Editing a minibinder against a WXG100 family protein

The target is a WXG100 family type VII secretion target from Actinomycetes.

Target sequence: MALTAELSTLEALYTTLKNNVTNAYEIRTSTDRDLGNAVWETPNAEAFRAAWEQFRPHLQKFEETLAAAATDVANNHNNNAAVNGVNDAPNLAPVSPL

Starting binder, the first baseline: DDDDDDDDDDDLDEEALEALRNYNDHQLAFFEAIASAYAAAGDGDDDDDDEILAALANFVSANIDLLRVVAKSTGTDLSNAIRDLEDFLDEIES

Predicted structure:
């Protein structure tokens, strides 16, 4: 595999992981907002609120874990580009949990 | 009768691309599980909350598989990312 193709593959992986950090964050925050604003006063809504409170820490940990993984991919990509003198590869920024 | 999808010899990144497609499928399944639980909260009593955690676990496993395939394909060491996701998977499955 050519070095450029290897770097492009890491860039695609990075983008995928970064997008999923954002997607998970948006699900978490929009669900939190909807539950805070909802006029759902049914027993099903209360059951969902209780289940959501149990699930959301797992979702937040997933966001943190994916952000760390995306950063590891970025670091590997950037280091490989630098070590091999690939000057036209993009520099991939670390990903922080939102 | 379907064209060429089994005979493609351009294999340089094909394993990684297949893993990425499978990853997207599990991502979609995870987000659909959340949407289904949300709809159930509005209408009826349903066990979709347990399905959300199972779908997350499947999606985490797809992330691990993708990282392994890309690490092999690119010759890069992604073991830190893989270990972190494996630890998380163990946490949510135990």
């Amino acid at each position: 595999m050519a070095l450029t193709a290897e770097l492009s593959t890491l860039e695609a992986l990075y983008t995928t992981l970064k997008n999923n950090v954002t997607n998970a964050y948006e699900i978490r925050t929009s669900t939190d907002r909807d539950l805070g604003n909802a006029v759902w006063e049914t027993p099903n809504a209360e059951a969902f609120r209780a289940a959501w409170e149990q699930f959301r820490p797992h979702l937040q940990k997933f966001e943190e874990t994916l952000a760390a993984a995306a950063t590891d991919v970025a670091n590997n990509h950037n280091n490989n580009a630098a070590v091999n003198g690939v000057n036209d590869a993009p520099n991939l920024a670390p990903v922080s949990p939102l | 009768d379907d064209d060429d999808d089994d005979d493609d010899d351009d294999d340089l990144d094909e394993e990684a691309l297949e893993a990425l497609r499978n990853y997207n499928d599990h991502q979609l399944a995870f987000f659909e599980a959340i949407a289904s639980a949300y709809a159930a909260a509005g209408d009826g009593d349903d066990d979709d909350d347990d399905e959300i955690l199972a779908a997350l676990a499947n999606f985490v496993s797809a992330n691990i598989d993708l990282l392994r395939v890309v690490a092999k394909s690119t010759g890069t060491d992604l073991s830190n990312a893989i270990r972190d996701l494996e630890d998380f998977l163990d946490e949510i499955e135990s």

All structures and binding outcomes here are computed predictions, not measurements.

Q: What happens if the binder changes T to W at position 74 and F to T at position 88?

A: Predicted affinity is far lower, so the baseline stays. Binder T74 rests on target E6, T9 and L10, and binder F88 on target H58, K61 and F62. The edited design cannot be placed reliably, so neither edit can be singled out.

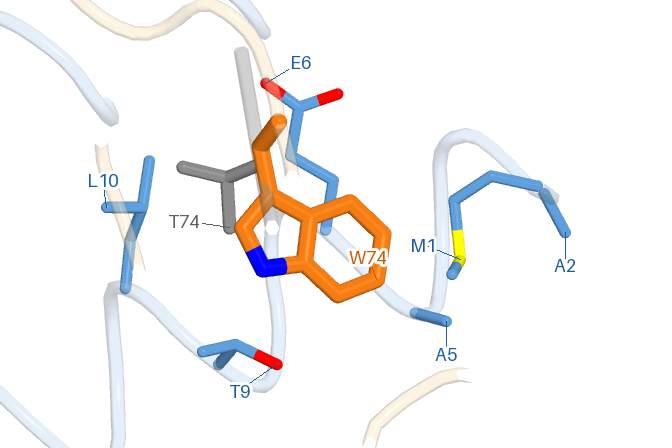
T to W at position 74 near target E6, T9 and L10, with the old side chain gray, the new one orange and the target blue. Throughout, dashed lines are the polar contacts of just the one model drawn; only those that persist from model to model count as bonds in the text.

Q: What about G to S at position 42 and D to Q at position 49?

A: This design is predicted to bind better and becomes the baseline. Binder S42 reaches target W40, where glycine has no steady contact, while binder Q49 keeps target A51. The added contact may help, as may shedding a charge at the interface.

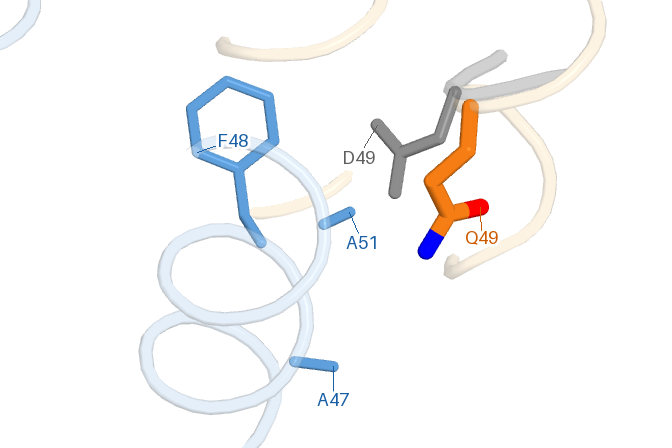
D to Q at position 49, with target A47, F48 and A51.

Q: How do Y to L at position 38 and L to F at position 56 fare?

A: The calculation strongly disfavors them, and both are dropped. Binder L38 keeps target W40 and F48 but loses D34 and L35. Binder F56 adds target H58 and L59 to F55 and F62. These mixed changes do not explain so large a fall.

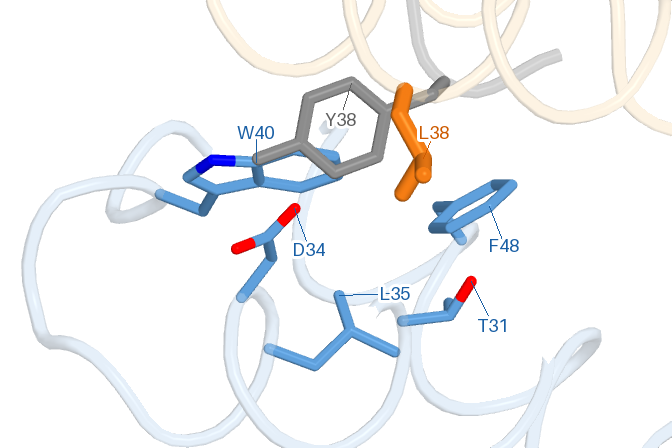
Y to L at position 38, with target D34, L35, W40 and F48.

Q: And F to H at position 30 with L to Y at position 53?

A: A far weaker binder is expected, and the baseline holds. Binder F30 lies against target F55 and L59, and binder L53 against target F55. No dependable complex emerges after the edits, but polar histidine plausibly suits this greasy patch poorly.

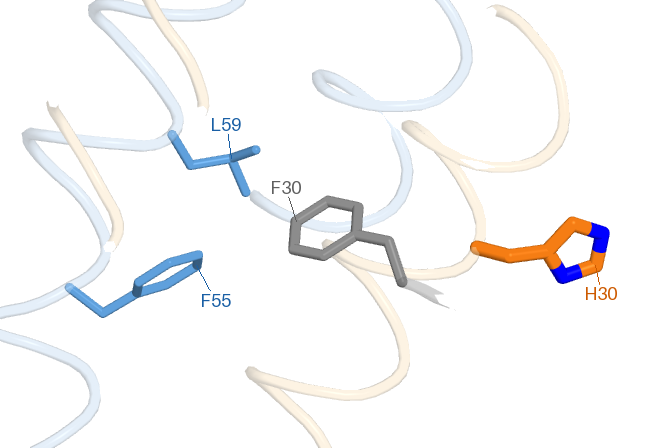
F to H at position 30, overlaid on the baseline pose beside target F55 and L59.

Q: What follows from L to D at position 12, F to R at position 31 and G to N at position 44?

A: The design is predicted to bind much worse and is set aside. The binder sits differently, its position 12 leaving target T9 and its position 44 losing a backbone hydrogen bond to target N44. Binder R31 keeps target I27 but loses N23, and a charge beside isoleucine may be costly.

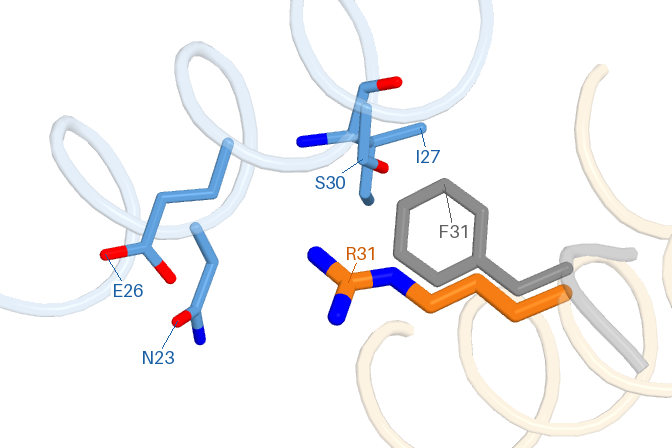
F to R at position 31 near target N23 and I27, with the old binder overlaid on the new pose.

Q: What do Q to K at position 27 and A to S at position 81 do?

A: Predicted affinity is higher, and both carry forward. Binder K27 keeps the hydrogen bond to target N20 and also lies against it. Binder S81 stays on target A69 and hydrogen bonds to D72, which alanine can do only through its backbone. A small hydroxyl plausibly suits that carboxylate, though either edit could be responsible.

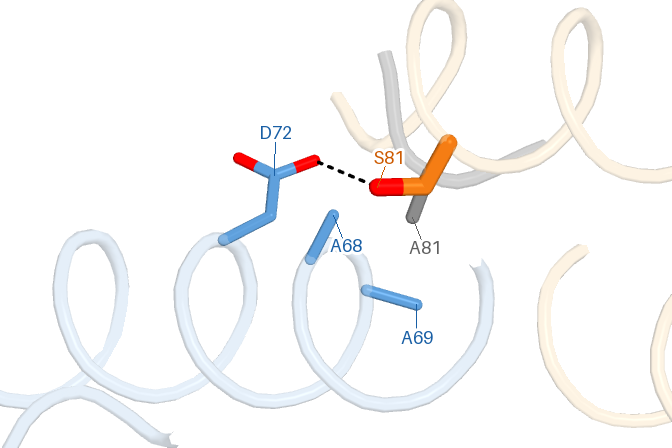
A to S at position 81, with target A68, A69 and D72.

Q: How about A to G at position 37 and D to N at position 46?

A: The pair is computed to be unfavorable and is dropped. Binder N46 gains target A47 and a hydrogen bond to the backbone of target N44, but binder G37 only grazes target F48. Losing alanine's methyl group, and perhaps loosening the first helix, may outweigh the gain.

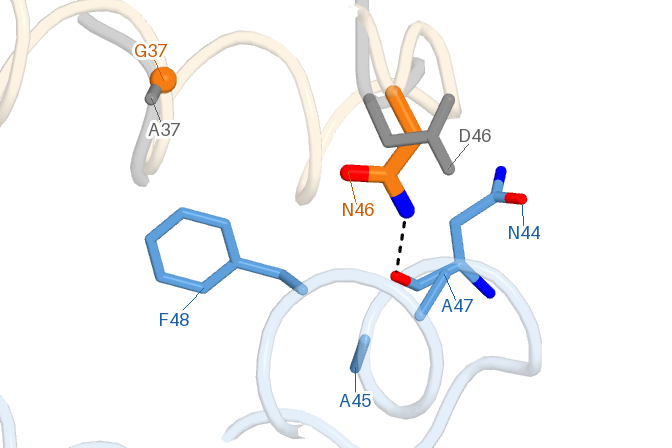
D to N at position 46 and A to G at position 37, with target N44, A47 and F48.

Q: What comes of L to M at position 12, F to V at position 30 and A to I at position 41?

A: Predicted affinity is much lower, so none is kept. Binder V30 loses target F55 and L59, I41 adds target W40 and A45, and M12 stays peripheral. Binder K27 also loses its hydrogen bond to target N20. The missing ring is a likely cause, though not an isolated one.

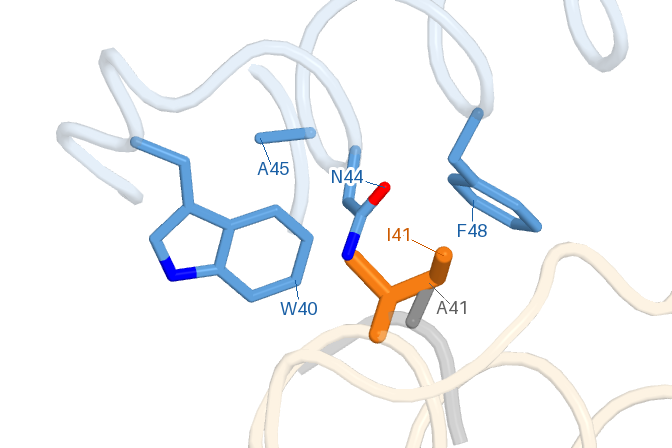
A to I at position 41, with target W40, A45 and F48.

Q: What if the edits are A to Y at position 41 and D to E at position 84?

A: The design is expected to be a weaker binder, and the baseline stands. Binder Y41 adds target N44, while binder E84 hardly reaches the target. Nearby, binder I34 loses target W52 and binder Y38 loses target L35, suggesting that bulk at position 41 displaces its neighbors.

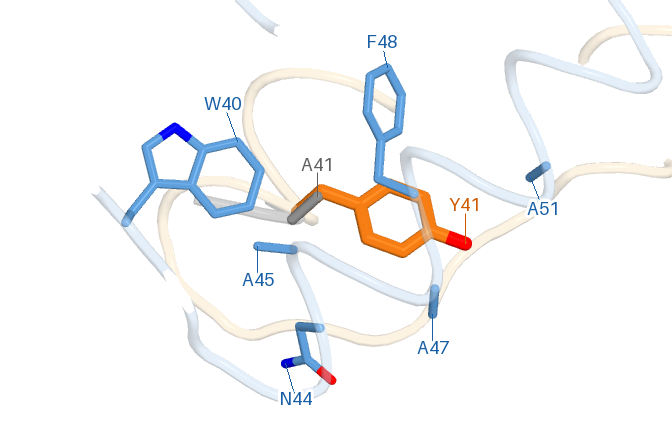
A to Y at position 41, with target W40, N44 and F48.

Q: And V to W at position 60, L to K at position 66 and T to V at position 74?

A: These are computed to be highly unfavorable and are discarded. In the baseline, binder V60 meets target F62, binder L66 meets target L13, and binder T74 meets target E6, T9 and L10. The new arrangement is too uncertain to read, though crowding or a charge on a nonpolar surface could be at fault.

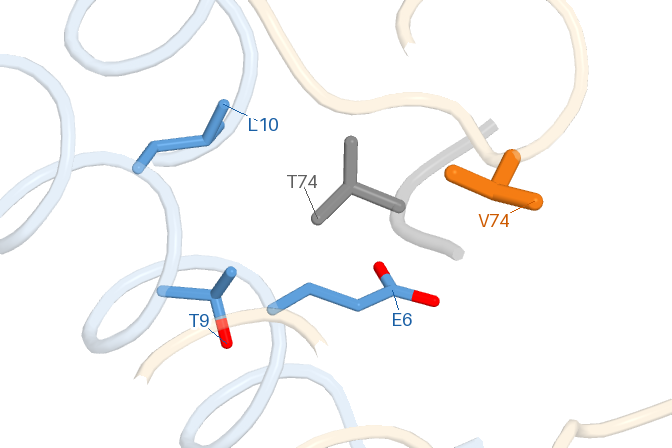
T to V at position 74, overlaid on the baseline pose beside target E6, T9 and L10.

Q: What about Y to H at position 23, L to F at position 56 and F to Y at position 59?

A: The calculation favors this design, which becomes the baseline. Binder H23 gives up target T16 but still hydrogen bonds to N20. Binder Y59 adds its own bond to target N20 while staying on F62. Binder F56 spreads from target F55 and F62 onto H58 and L59. Broader packing and added polar contact may both help, although F56 also appears in an earlier, disfavored pair.

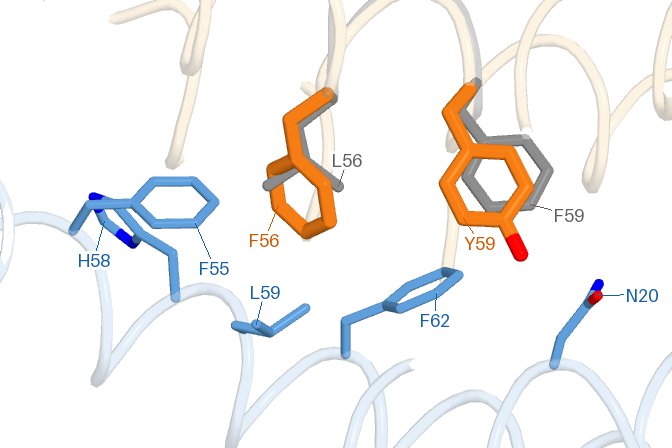
L to F at position 56 and F to Y at position 59, with target N20, F55, H58, L59 and F62.

Q: How do D to E at position 46 and F to L at position 88 compare?

A: Predicted affinity is about the same, so the baseline stays. Binder position 46 only brushes target N44 either way. Binder L88 loses target H58 but holds K61 and F62, so a ring seems dispensable here.

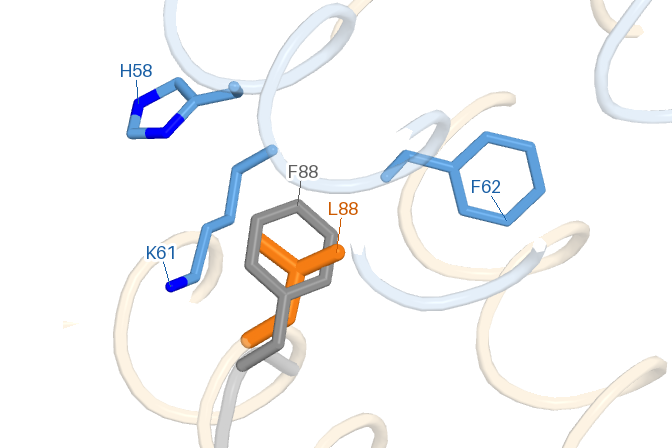
F to L at position 88, with target H58, K61 and F62.

Q: What happens with L to F at position 67 and F to M at position 88?

A: The design is predicted to bind worse and is not kept. Binder F67 extends from target L13 to L17, L66 and A69, while binder M88 keeps target K61 and F62, as leucine does. The wider contact does not explain the loss; crowding by the ring or methionine's flexibility might.

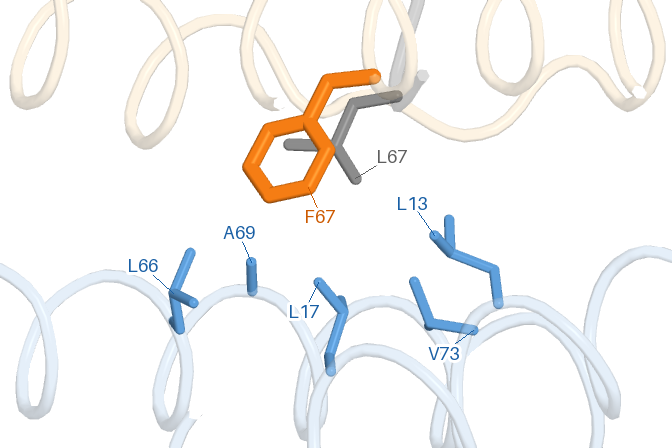
L to F at position 67, with target L13, L17, L66 and A69.

Q: What of I to V at position 34, L to Y at position 53 and S to L at position 73?

A: The set is computed to be neutral, leaving the baseline in place. Binder V34 retains target I27 and W52, Y53 adds target H58, and L73 settles on target M1. That Y53 is tolerated here points toward binder H30 as the problem in their earlier pairing.

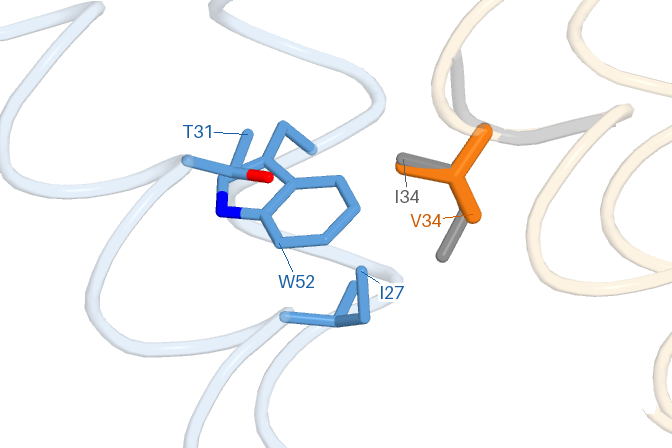
I to V at position 34, with target I27, T31 and W52.

Q: How does Y to L at position 38 fare with L to F at position 85?

A: It is predicted to bind about equally well, and neither edit is adopted. Binder L38 again loses target D34 and L35, while binder F85 adds target A69. L38 now coexists with binder F56, so their earlier penalty apparently depends on the surrounding sequence.

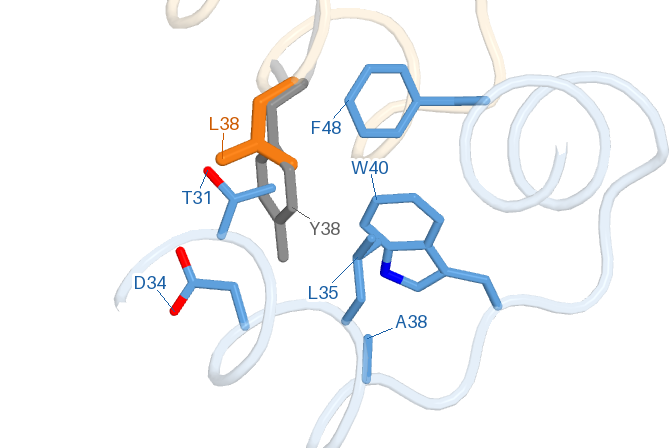
Y to L at position 38, with target D34, L35, W40 and F48.

Q: And I to V at position 52 with L to F at position 85?

A: The calculation shows no real preference, and the baseline remains. Binder V52 loses target F55, while binder F85 covers target F62, T65 and L66, just as leucine does. The contact from position 52 appears expendable in this setting.

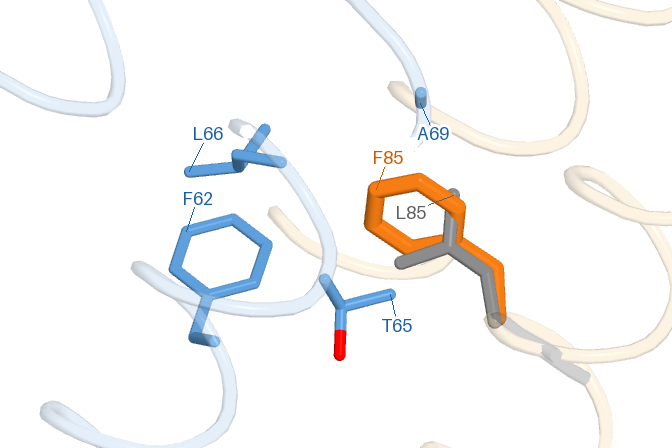
L to F at position 85, with target F62, T65, L66 and A69.

Q: What do F to L at position 30, L to Q at position 53 and F to Y at position 88 bring?

A: Predicted affinity is lower, so they are dropped. Binder Y88 gains a hydrogen bond to the backbone of target H58, but binder L30 and Q53 only skim target F55, and L30 loses target L59. Thinner cover on this hydrophobic patch probably costs more than the bond returns.

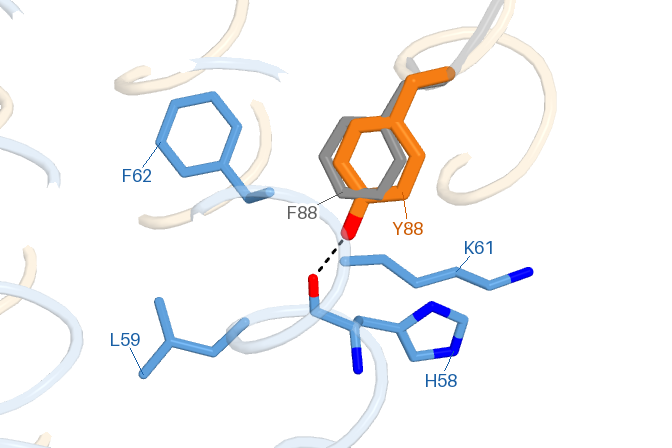
F to Y at position 88, with target H58, K61 and F62.

Q: What about V to I at position 60 and N to V at position 63?

A: Expected binding is essentially unchanged, and the baseline is retained. Binder I60 stays on target F62. Binder V63 loses asparagine's hydrogen bond to target N20, perhaps offset by a new salt bridge between binder E91 and target K61.

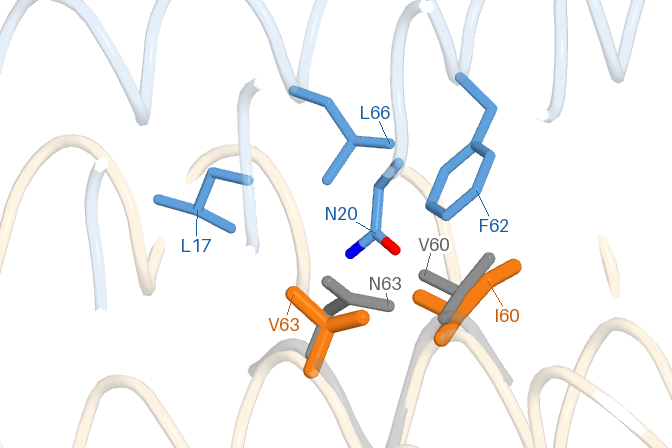
N to V at position 63 and V to I at position 60, with target L17, N20, F62 and L66.

The best design overall carries H23, K27, S42, Q49, F56, Y59 and S81, and is predicted to bind far better than the start.

Final sequence: DDDDDDDDDDDLDEEALEALRNHNDHKLAFFEAIASAYAAASDGDDDDQDEILAAFANYVSANIDLLRVVAKSTGTDLSNSIRDLEDFLDEIES

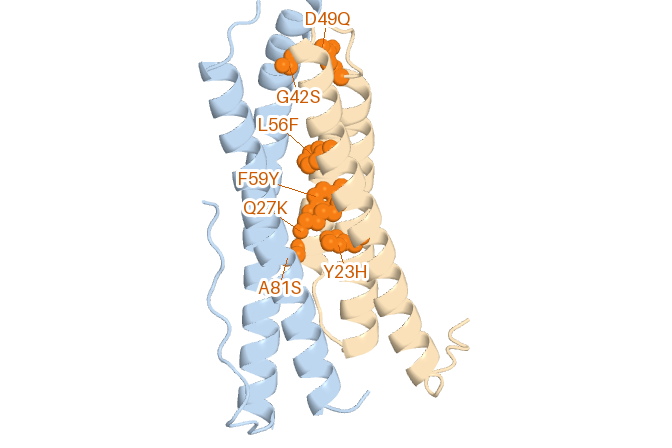
The final complex, with the target pale blue, the binder pale orange and the edited side chains as orange spheres.

The predictions favor a binder that covers target F55, L59 and F62 with hydrophobic side chains, notably binder F30 and F56. They favor hydrogen bonding from binder H23, K27 and Y59 to target N20, and from binder S81 to target D72. Near target W40, F48 and A51, they favor small residues at binder positions 37, 41 and 42 and neutral Q49. Binder positions 34, 52, 53, 60, 85 and 88 accept some other nonpolar or aromatic side chains.

Since the edits come in groups, each preference is an inference. On that footing, the predictions argue against replacing binder F30, putting glycine at position 37, adding bulk at 41 or 67, placing tryptophan at 60 or 74, and introducing charge at 31 or 66.